Researcher: The target is a Rhodococcus polyketide cyclase/dehydrase/lipid transport protein: MVATHKLSNSHITVSGRLSADRLAELAHYVAENAGSTAKIRFEGSQAGTISYSIRSWVGASMMTFDVHITNQGDCSSAKSKIDMFKTTQQTMFFIPVTPKQLLGYSMYKRFMEGLALAVRAEDPNADVQIIEQPQFV

The starting binder is a nanobody: QVQLVETGGGLVQPGGSLKLSCAASGSISSFNVLGWYRQAPGKQRELVATMWKDGTTYSEDSVKGRFTISRDNAKNTVYLQMNSLKPEDTAVYYCNAISLGFDIKEYWGQGTQVTVSS

Predicted structure:
Amino acid sequence: MVATHKLSNSHITVSGRLSADRLAELAHYVAENAGSTAKIRFEGSQAGTISYSIRSWVGASMMTFDVHITNQGDCSSAKSKIDMFKTTQQTMFFIPVTPKQLLGYSMYKRFMEGLALAVRAEDPNADVQIIEQPQFV
Amino acid sequence: QVQLVETGGGLVQPGGSLKLSCAASGSISSFNVLGWYRQAPGKQRELVATMWKDGTTYSEDSVKGRFTISRDNAKNTVYLQMNSLKPEDTAVYYCNAISLGFDIKEYWGQGTQVTVSS
Repeated sequence: MVATHKLSNSHITVSGRLSADRLAELAHYVAENAGSTAKIRFEGSQAGTISYSIRSWVGASMMTFDVHITNQGDCSSAKSKIDMFKTTQQTMFFIPVTPKQLLGYSMYKRFMEGLALAVRAEDPNADVQIIEQPQFV
Repeated sequence: QVQLVETGGGLVQPGGSLKLSCAASGSISSFNVLGWYRQAPGKQRELVATMWKDGTTYSEDSVKGRFTISRDNAKNTVYLQMNSLKPEDTAVYYCNAISLGFDIKEYWGQGTQVTVSS
């Protein structure tokens, strides 16, 4: 098992005074409003984890990601995680000529950026970080 | 490109009222969040109040009950009604708009000064 992609461990973290229920509402709102050539679909939730898929215009899943929401006493936190993804890469004569592309990442990044803005609109002191990084296995 | 222009600032005595206006160069009904921020000299910019597209509002505790955000979509204008003003409310007030749709964008006005002094 080698490195999967330079962005495959990219995530947003949120910590602040908004309730867990409010964070979930904002996540759903951002997912529904992140209009583009692809769509974010709610797949379900359990135990503080909300699951989404990013789908092409024909409905094919390009990526799934989760948002994990926890209570921390009088504040709450959220962290996103890419769960499953596909890559694509251009070749010339069967030799790669571009870096691998993480399918659906632009929509995942839109989700993270949108959630950051939405949280700060109600909790200006929230600790919100977007981290773009690889996962090595 | 949307431009936001604030007006209505000025000098007012403690306990007085002001109504700020923020005129947008385009439609405000398409923005997901409209807001007012303020910045006092030597301080960080802080949130005052926001209004979501569905009409849900949020206000900081220090202004809750005294300041009210509202809008007139036909005039493409956002308002901040400020009552019971205190010297601590002295700041430059900025209008803000957030799009969460096709483009994720944040727009700022240039600000209007509010001074509360005896």

With both chains numbered sequentially, how does it sit?

Modeller: It lies across a mostly helical surface. Its CDR1 meets target Tyr29 and Asn33, CDR2 reaches from target Leu26 and Tyr29 to Ala121 and Glu122, and CDR3 follows the target helix from Arg110 to Leu117. All structures and outcomes here are computed predictions about the interface, not measurements.

Researcher: The first candidate combines N32F, T50Y and Y58A. Binder Asn32 hydrogen-bonds to target Tyr29 and Asn33, Thr50 to target Ala121's backbone, and Tyr58 to target Arg17 and Glu122's backbone. What's the verdict?

Modeller: Unfavorable: predicted binding is far weaker, with no reliable pose. Added bulk and lost hydrogen bonds could both matter, but no single swap can be blamed.

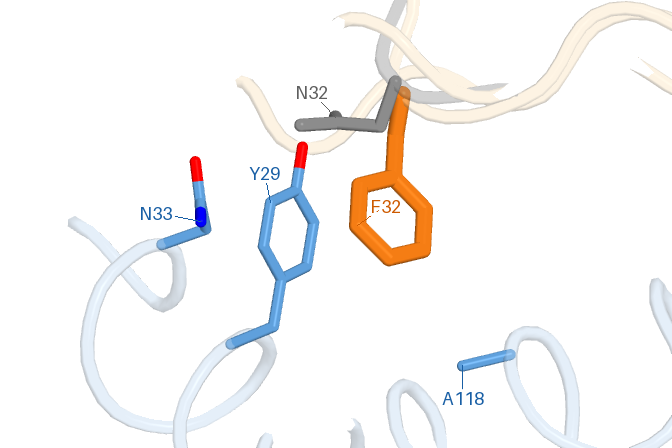
N32F is overlaid on the earlier pose near target Tyr29 and Asn33, with the old side chain gray, the new orange and target residues blue. These views use one predicted model apiece and draw its polar contacts as dashes; some don't hold up in repeat predictions, and the text doesn't count them.

Researcher: N32L and T50A change two of those same hydrogen-bonding residues, while D103L replaces an aspartate grazing target Arg110. Do they make the binder less effective?

Modeller: Yes, far less in the prediction, and its placement is uncertain. Removing three polar groups together may be responsible.

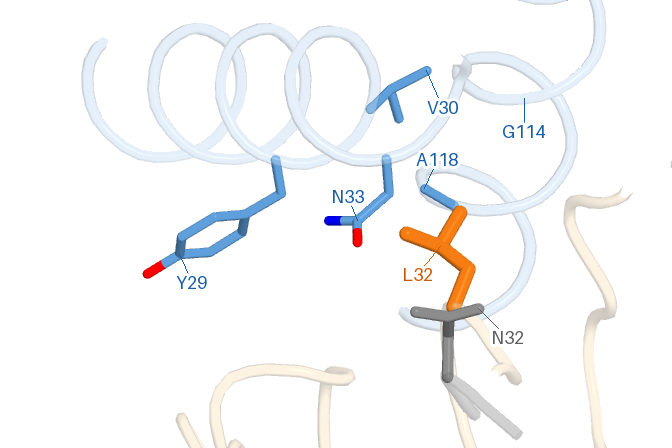
N32L is shown near target Tyr29, Val30 and Asn33.

Researcher: Binder Val33 brushes target Ala121, Ile98 rests against target Leu117, and Phe102's backbone hydrogen-bonds to target Arg110. Do V33F, I98E and F102T together strengthen or weaken the complex?

Modeller: They greatly weaken the modelled complex, leaving no dependable arrangement. A charge beside hydrophobic target Leu117 is one plausible cause among the three changes.

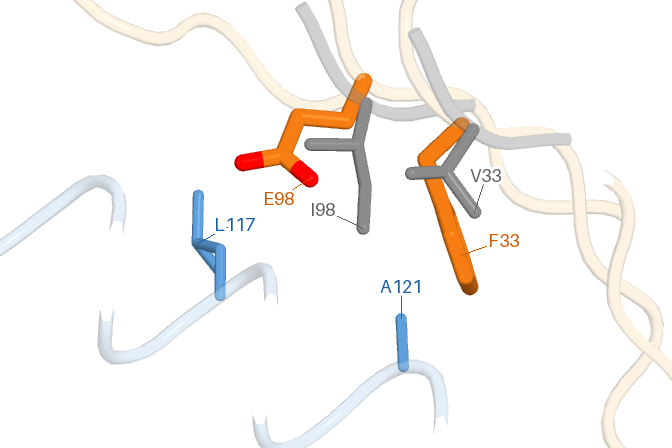
I98E and V33F are overlaid on the earlier pose near target Leu117 and Ala121.

Researcher: D103S alone changes the aspartate skimming target Arg110. Does it bind less or more avidly?

Modeller: Less avidly, by prediction, and without a clear pose. The aspartate's negative charge may help attract that arginine here, though so faint a contact explains little.

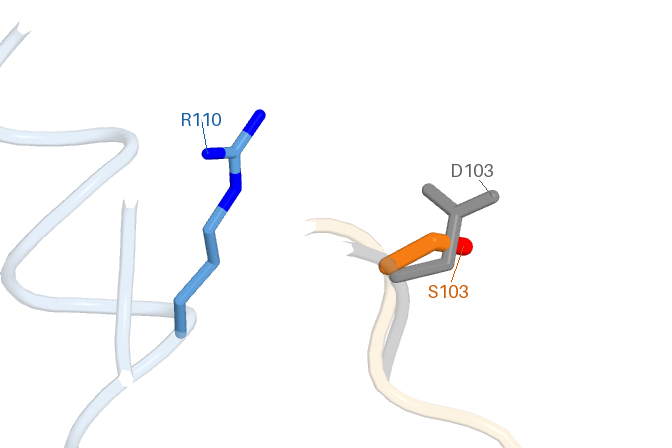
D103S is shown beside target Arg110.

Researcher: Binder Ile104 leans on target Arg110 and Glu113. Assess whether I104V damages binding.

Modeller: It doesn't; predicted binding improves, and this replaces the starting design as the reference, the basis for further swaps and comparisons. Valine keeps both contacts, while binder Leu100 loses target Leu117. The shorter branched side chain may fit more easily against the stems of those charged residues.

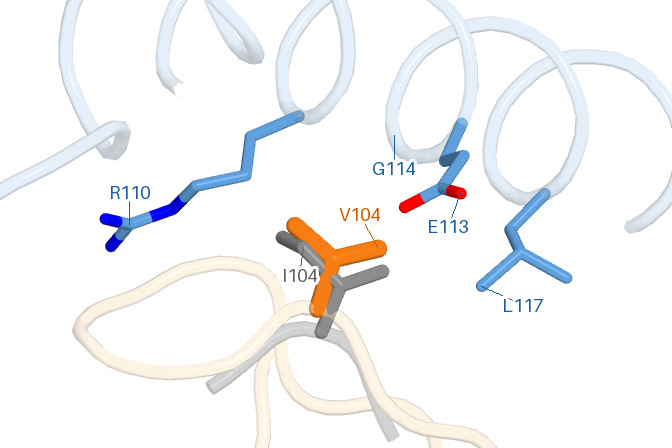
I104V is shown with target Arg110, Glu113 and Leu117.

Researcher: Binder Asp103 now has no consistent target contact. What's the verdict on D103Y?

Modeller: Indifferent: no real change in expected binding, so aspartate stays. Tyrosine finds no lasting partner either. The charge seems dispensable in this reference, leaving serine's earlier cost unexplained.

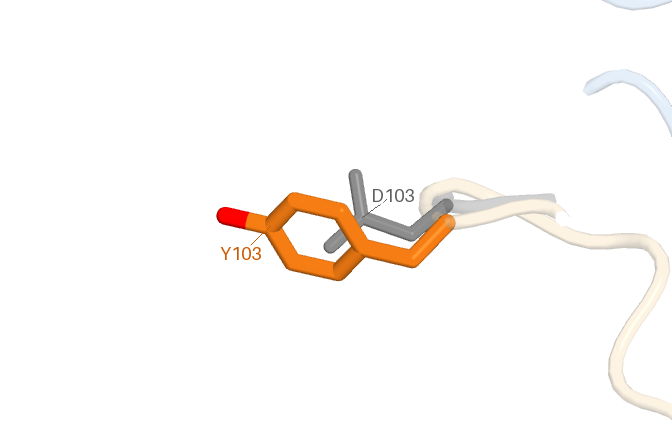
D103Y is shown with no target residue close enough to draw.

Researcher: Does V104H, replacing the valine against target Arg110 and Glu113, make the binder less effective?

Modeller: Yes, the prediction is far worse, with no trustworthy pose. A polar ring probably suits this spot less than a compact aliphatic group.

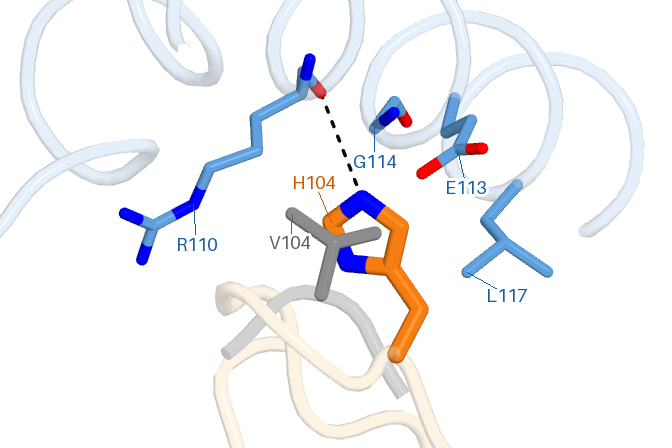
V104H is shown with target Arg110, Glu113 and Leu117.

Researcher: Binder Leu100 nestles against target Tyr29 and Gly114. Does L100Y strengthen or weaken the complex?

Modeller: It sharply weakens the predicted complex, and no convincing placement emerges. Leucine bridges two target helices, where a long, rigid ring may not fit.

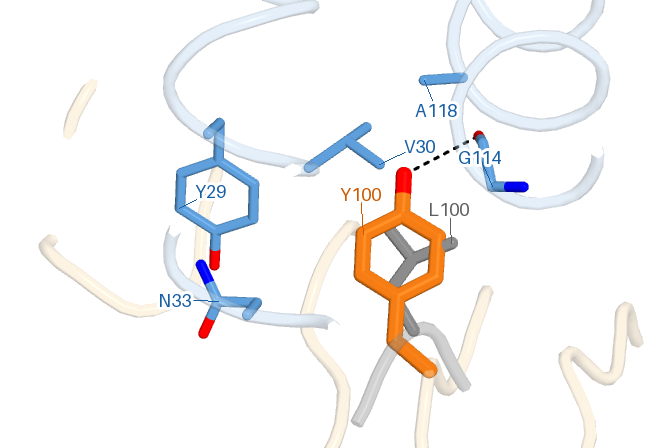
L100Y is shown near target Tyr29, Asn33 and Gly114.

Researcher: N32I removes the amide bonding to target Tyr29 and Asn33. Is binding less or more avid than the reference's?

Modeller: Less avid, as modelled. Isoleucine touches both residues without hydrogen bonds. Binder Asp54 gains a bond to target Tyr29 and Leu100 reaches target Val30 and Asn33, but Thr50 loses target Ala121 and Tyr58 stops packing against target Glu122. The binder seems to shift toward one helix at the other's expense.

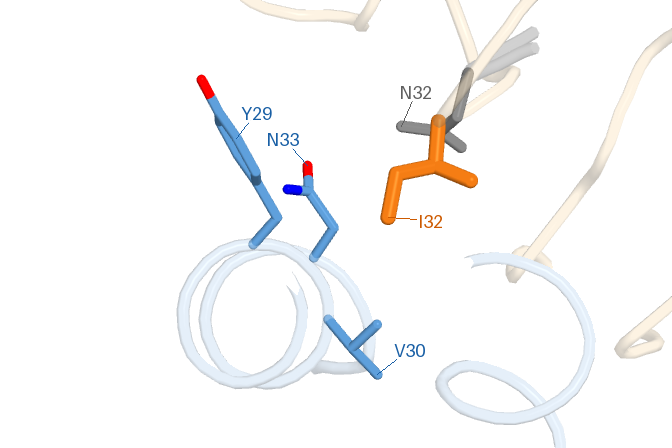
N32I is shown with target Tyr29, Val30 and Asn33.

Researcher: Assess whether N32K, replacing that same asparagine at target Tyr29 and Asn33, damages binding.

Modeller: It does; computed binding suffers badly and the pose is unresolved. Lysine may be too long for this close approach, and its charge costly to bury.

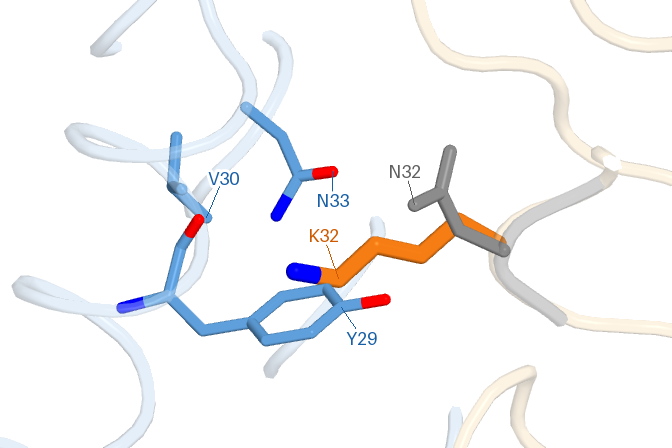
N32K is overlaid on the earlier pose near target Tyr29 and Asn33.

Researcher: What's the verdict on L100F, at the leucine touching target Tyr29 and Gly114?

Modeller: Unfavorable: much weaker predicted binding, with no settled pose. Since tyrosine fares similarly, the ring itself is the likely problem, rather than the hydroxyl.

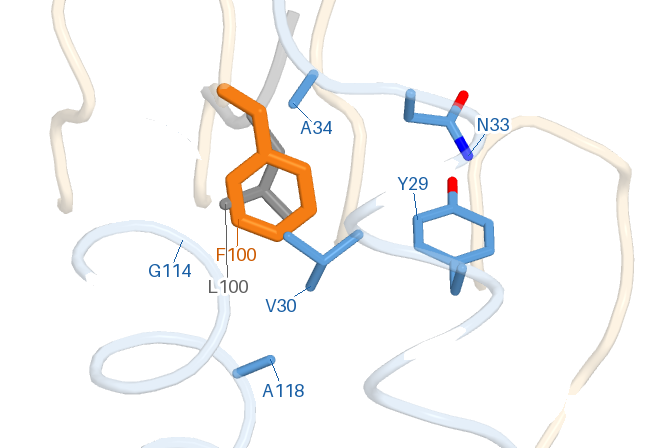
L100F is shown near target Tyr29, Val30 and Gly114.

Researcher: Does N32V, again replacing the amide that meets target Tyr29 and Asn33, make the binder less effective?

Modeller: Yes, much less by prediction, and it cannot be placed reliably. Lost hydrogen bonds and branching near the backbone may both hurt, though the contacts don't explain why isoleucine costs less.

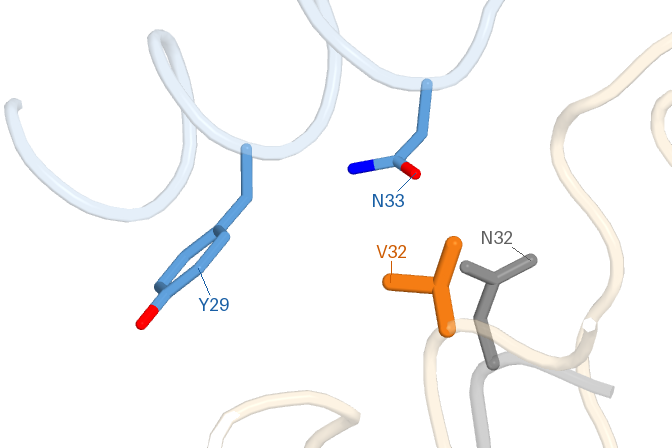
N32V is shown beside target Tyr29 and Asn33.

Researcher: Binder Trp52 covers target Leu26, Tyr29, Ala118 and Glu122, hydrogen-bonding to the last. Does W52N strengthen or weaken the complex?

Modeller: It severely weakens the modelled complex, leaving the pose in doubt. Asparagine probably cannot cover that broad, largely hydrophobic patch.

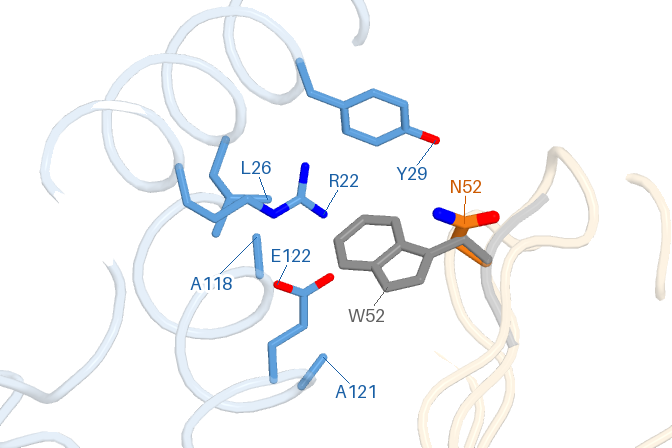
W52N is overlaid on the earlier pose near target Leu26, Tyr29 and Glu122.

Researcher: With W52Y replacing the tryptophan on that same patch, is binding less or more avid?

Modeller: More avid in the prediction, making this the reference. Tyrosine stays against target Tyr29 and hydrogen-bonds to target Arg22 and Glu122. Binder Tyr37 takes over from Thr50 in bonding to target Ala121's backbone, and binder Asn32 now bonds to target Tyr29 through its own backbone. A ring with a polar tip likely suits a hydrophobic patch edged with charges.

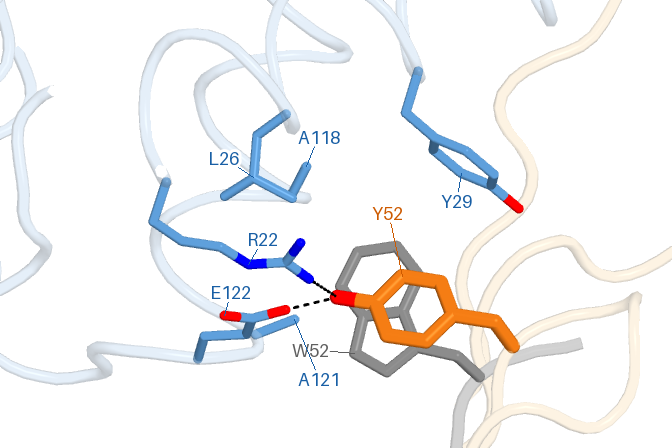
W52Y is shown with target Arg22, Tyr29 and Glu122.

Researcher: Binder Asn32 contacts target Tyr29 and Asn33, Phe102 now touches target Ser36 while its backbone bonds to target Arg110, and Lys105 just reaches target Leu117. Assess whether N32G, F102G and K105A together damage binding.

Modeller: They don't; expected binding improves, and all three enter the reference. The glycines keep the backbone bonds while shedding side-chain contacts, and alanine still brushes target Leu117. Binder Lys53 and Gly101 gain backbone hydrogen bonds to target Tyr29 and Asn33 respectively, and Tyr52 reaches target Leu26, although framework contacts with target Pro124 and Asn125 disappear. Smaller residues may let the loops settle closer, but no swap earns individual credit.

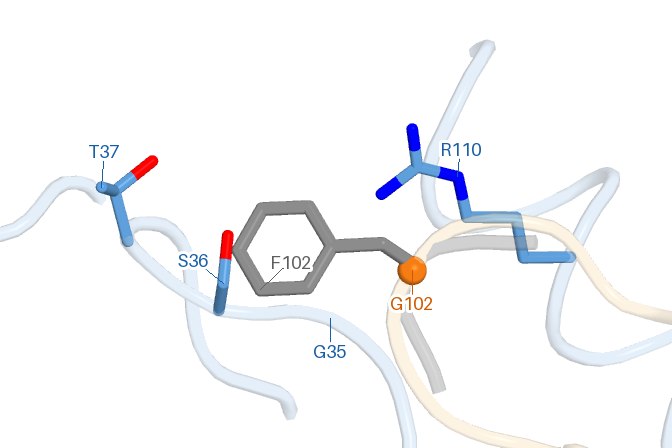
F102G is shown near target Ser36 and Arg110.

Researcher: Binder Tyr58 now simply lies against target Glu122. What's the verdict on Y58V?

Modeller: Favorable: stronger predicted binding, so it joins the reference. Valine keeps that contact, suggesting the ring is unnecessary here, but the contacts don't explain the gain.

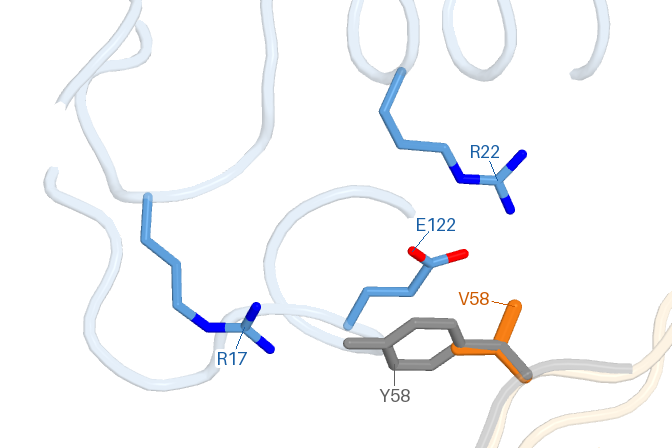
Y58V is shown with target Arg17, Arg22 and Glu122.

Researcher: Binder Tyr52 engages target Leu26, Tyr29 and Glu122; Ile98 meets target Leu117; and Leu100 touches target Tyr29, Val30, Asn33 and Gly114. Do Y52H, I98V and L100D strengthen or weaken the complex?

Modeller: They greatly weaken the computed complex, with no credible pose. Burying aspartate between the helices is a likely cost, though the other swaps may also remove useful packing.

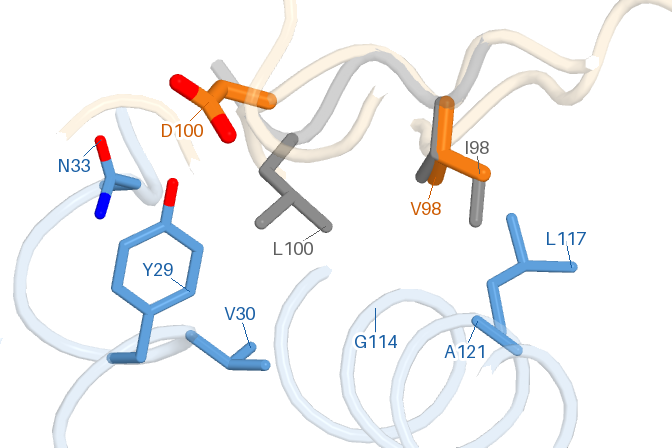
L100D and I98V are overlaid on the earlier pose near target Tyr29, Gly114 and Leu117.

Researcher: Which design is best overall?

Modeller: The one carrying N32G, W52Y, Y58V, F102G, I104V and K105A, predicted to bind far better than the start and with a confidently modelled interface: QVQLVETGGGLVQPGGSLKLSCAASGSISSFGVLGWYRQAPGKQRELVATMYKDGTTVSEDSVKGRFTISRDNAKNTVYLQMNSLKPEDTAVYYCNAISLGGDVAEYWGQGTQVTVSS

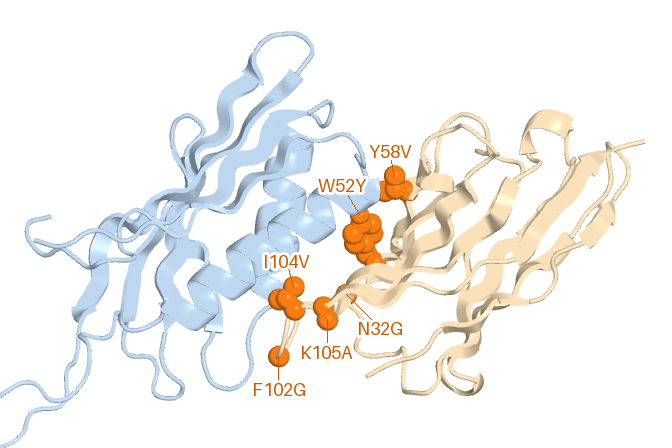
The final complex shows the target in pale blue and the binder in pale orange, with changed side chains as orange spheres.

Researcher: What does this target want from a binder?

Modeller: The predictions favor tyrosine at binder position 52, covering target Leu26 and Tyr29 while bonding to Glu122, and leucine at 100 between the helices. They favor compact valines at 58 and 104, against target Glu122 and the Arg110 and Glu113 pair respectively. Binder Ile98 stays on target Leu117, and Tyr37 and Thr50 on target Ala121. Small residues at binder 32, 102 and 105 are favored as a set, with the loop backbones hydrogen-bonding to target Tyr29, Asn33 and Arg110. Binder Asp103 ends up in a salt bridge with that arginine, though its importance is uncertain.

On the binder, the predictions disfavor aromatic rings at 100, histidine at 104, asparagine at 52, and branched hydrophobic residues or lysine at 32. Negative charges at 98 and 100 also look risky, though that evidence comes only from combined swaps.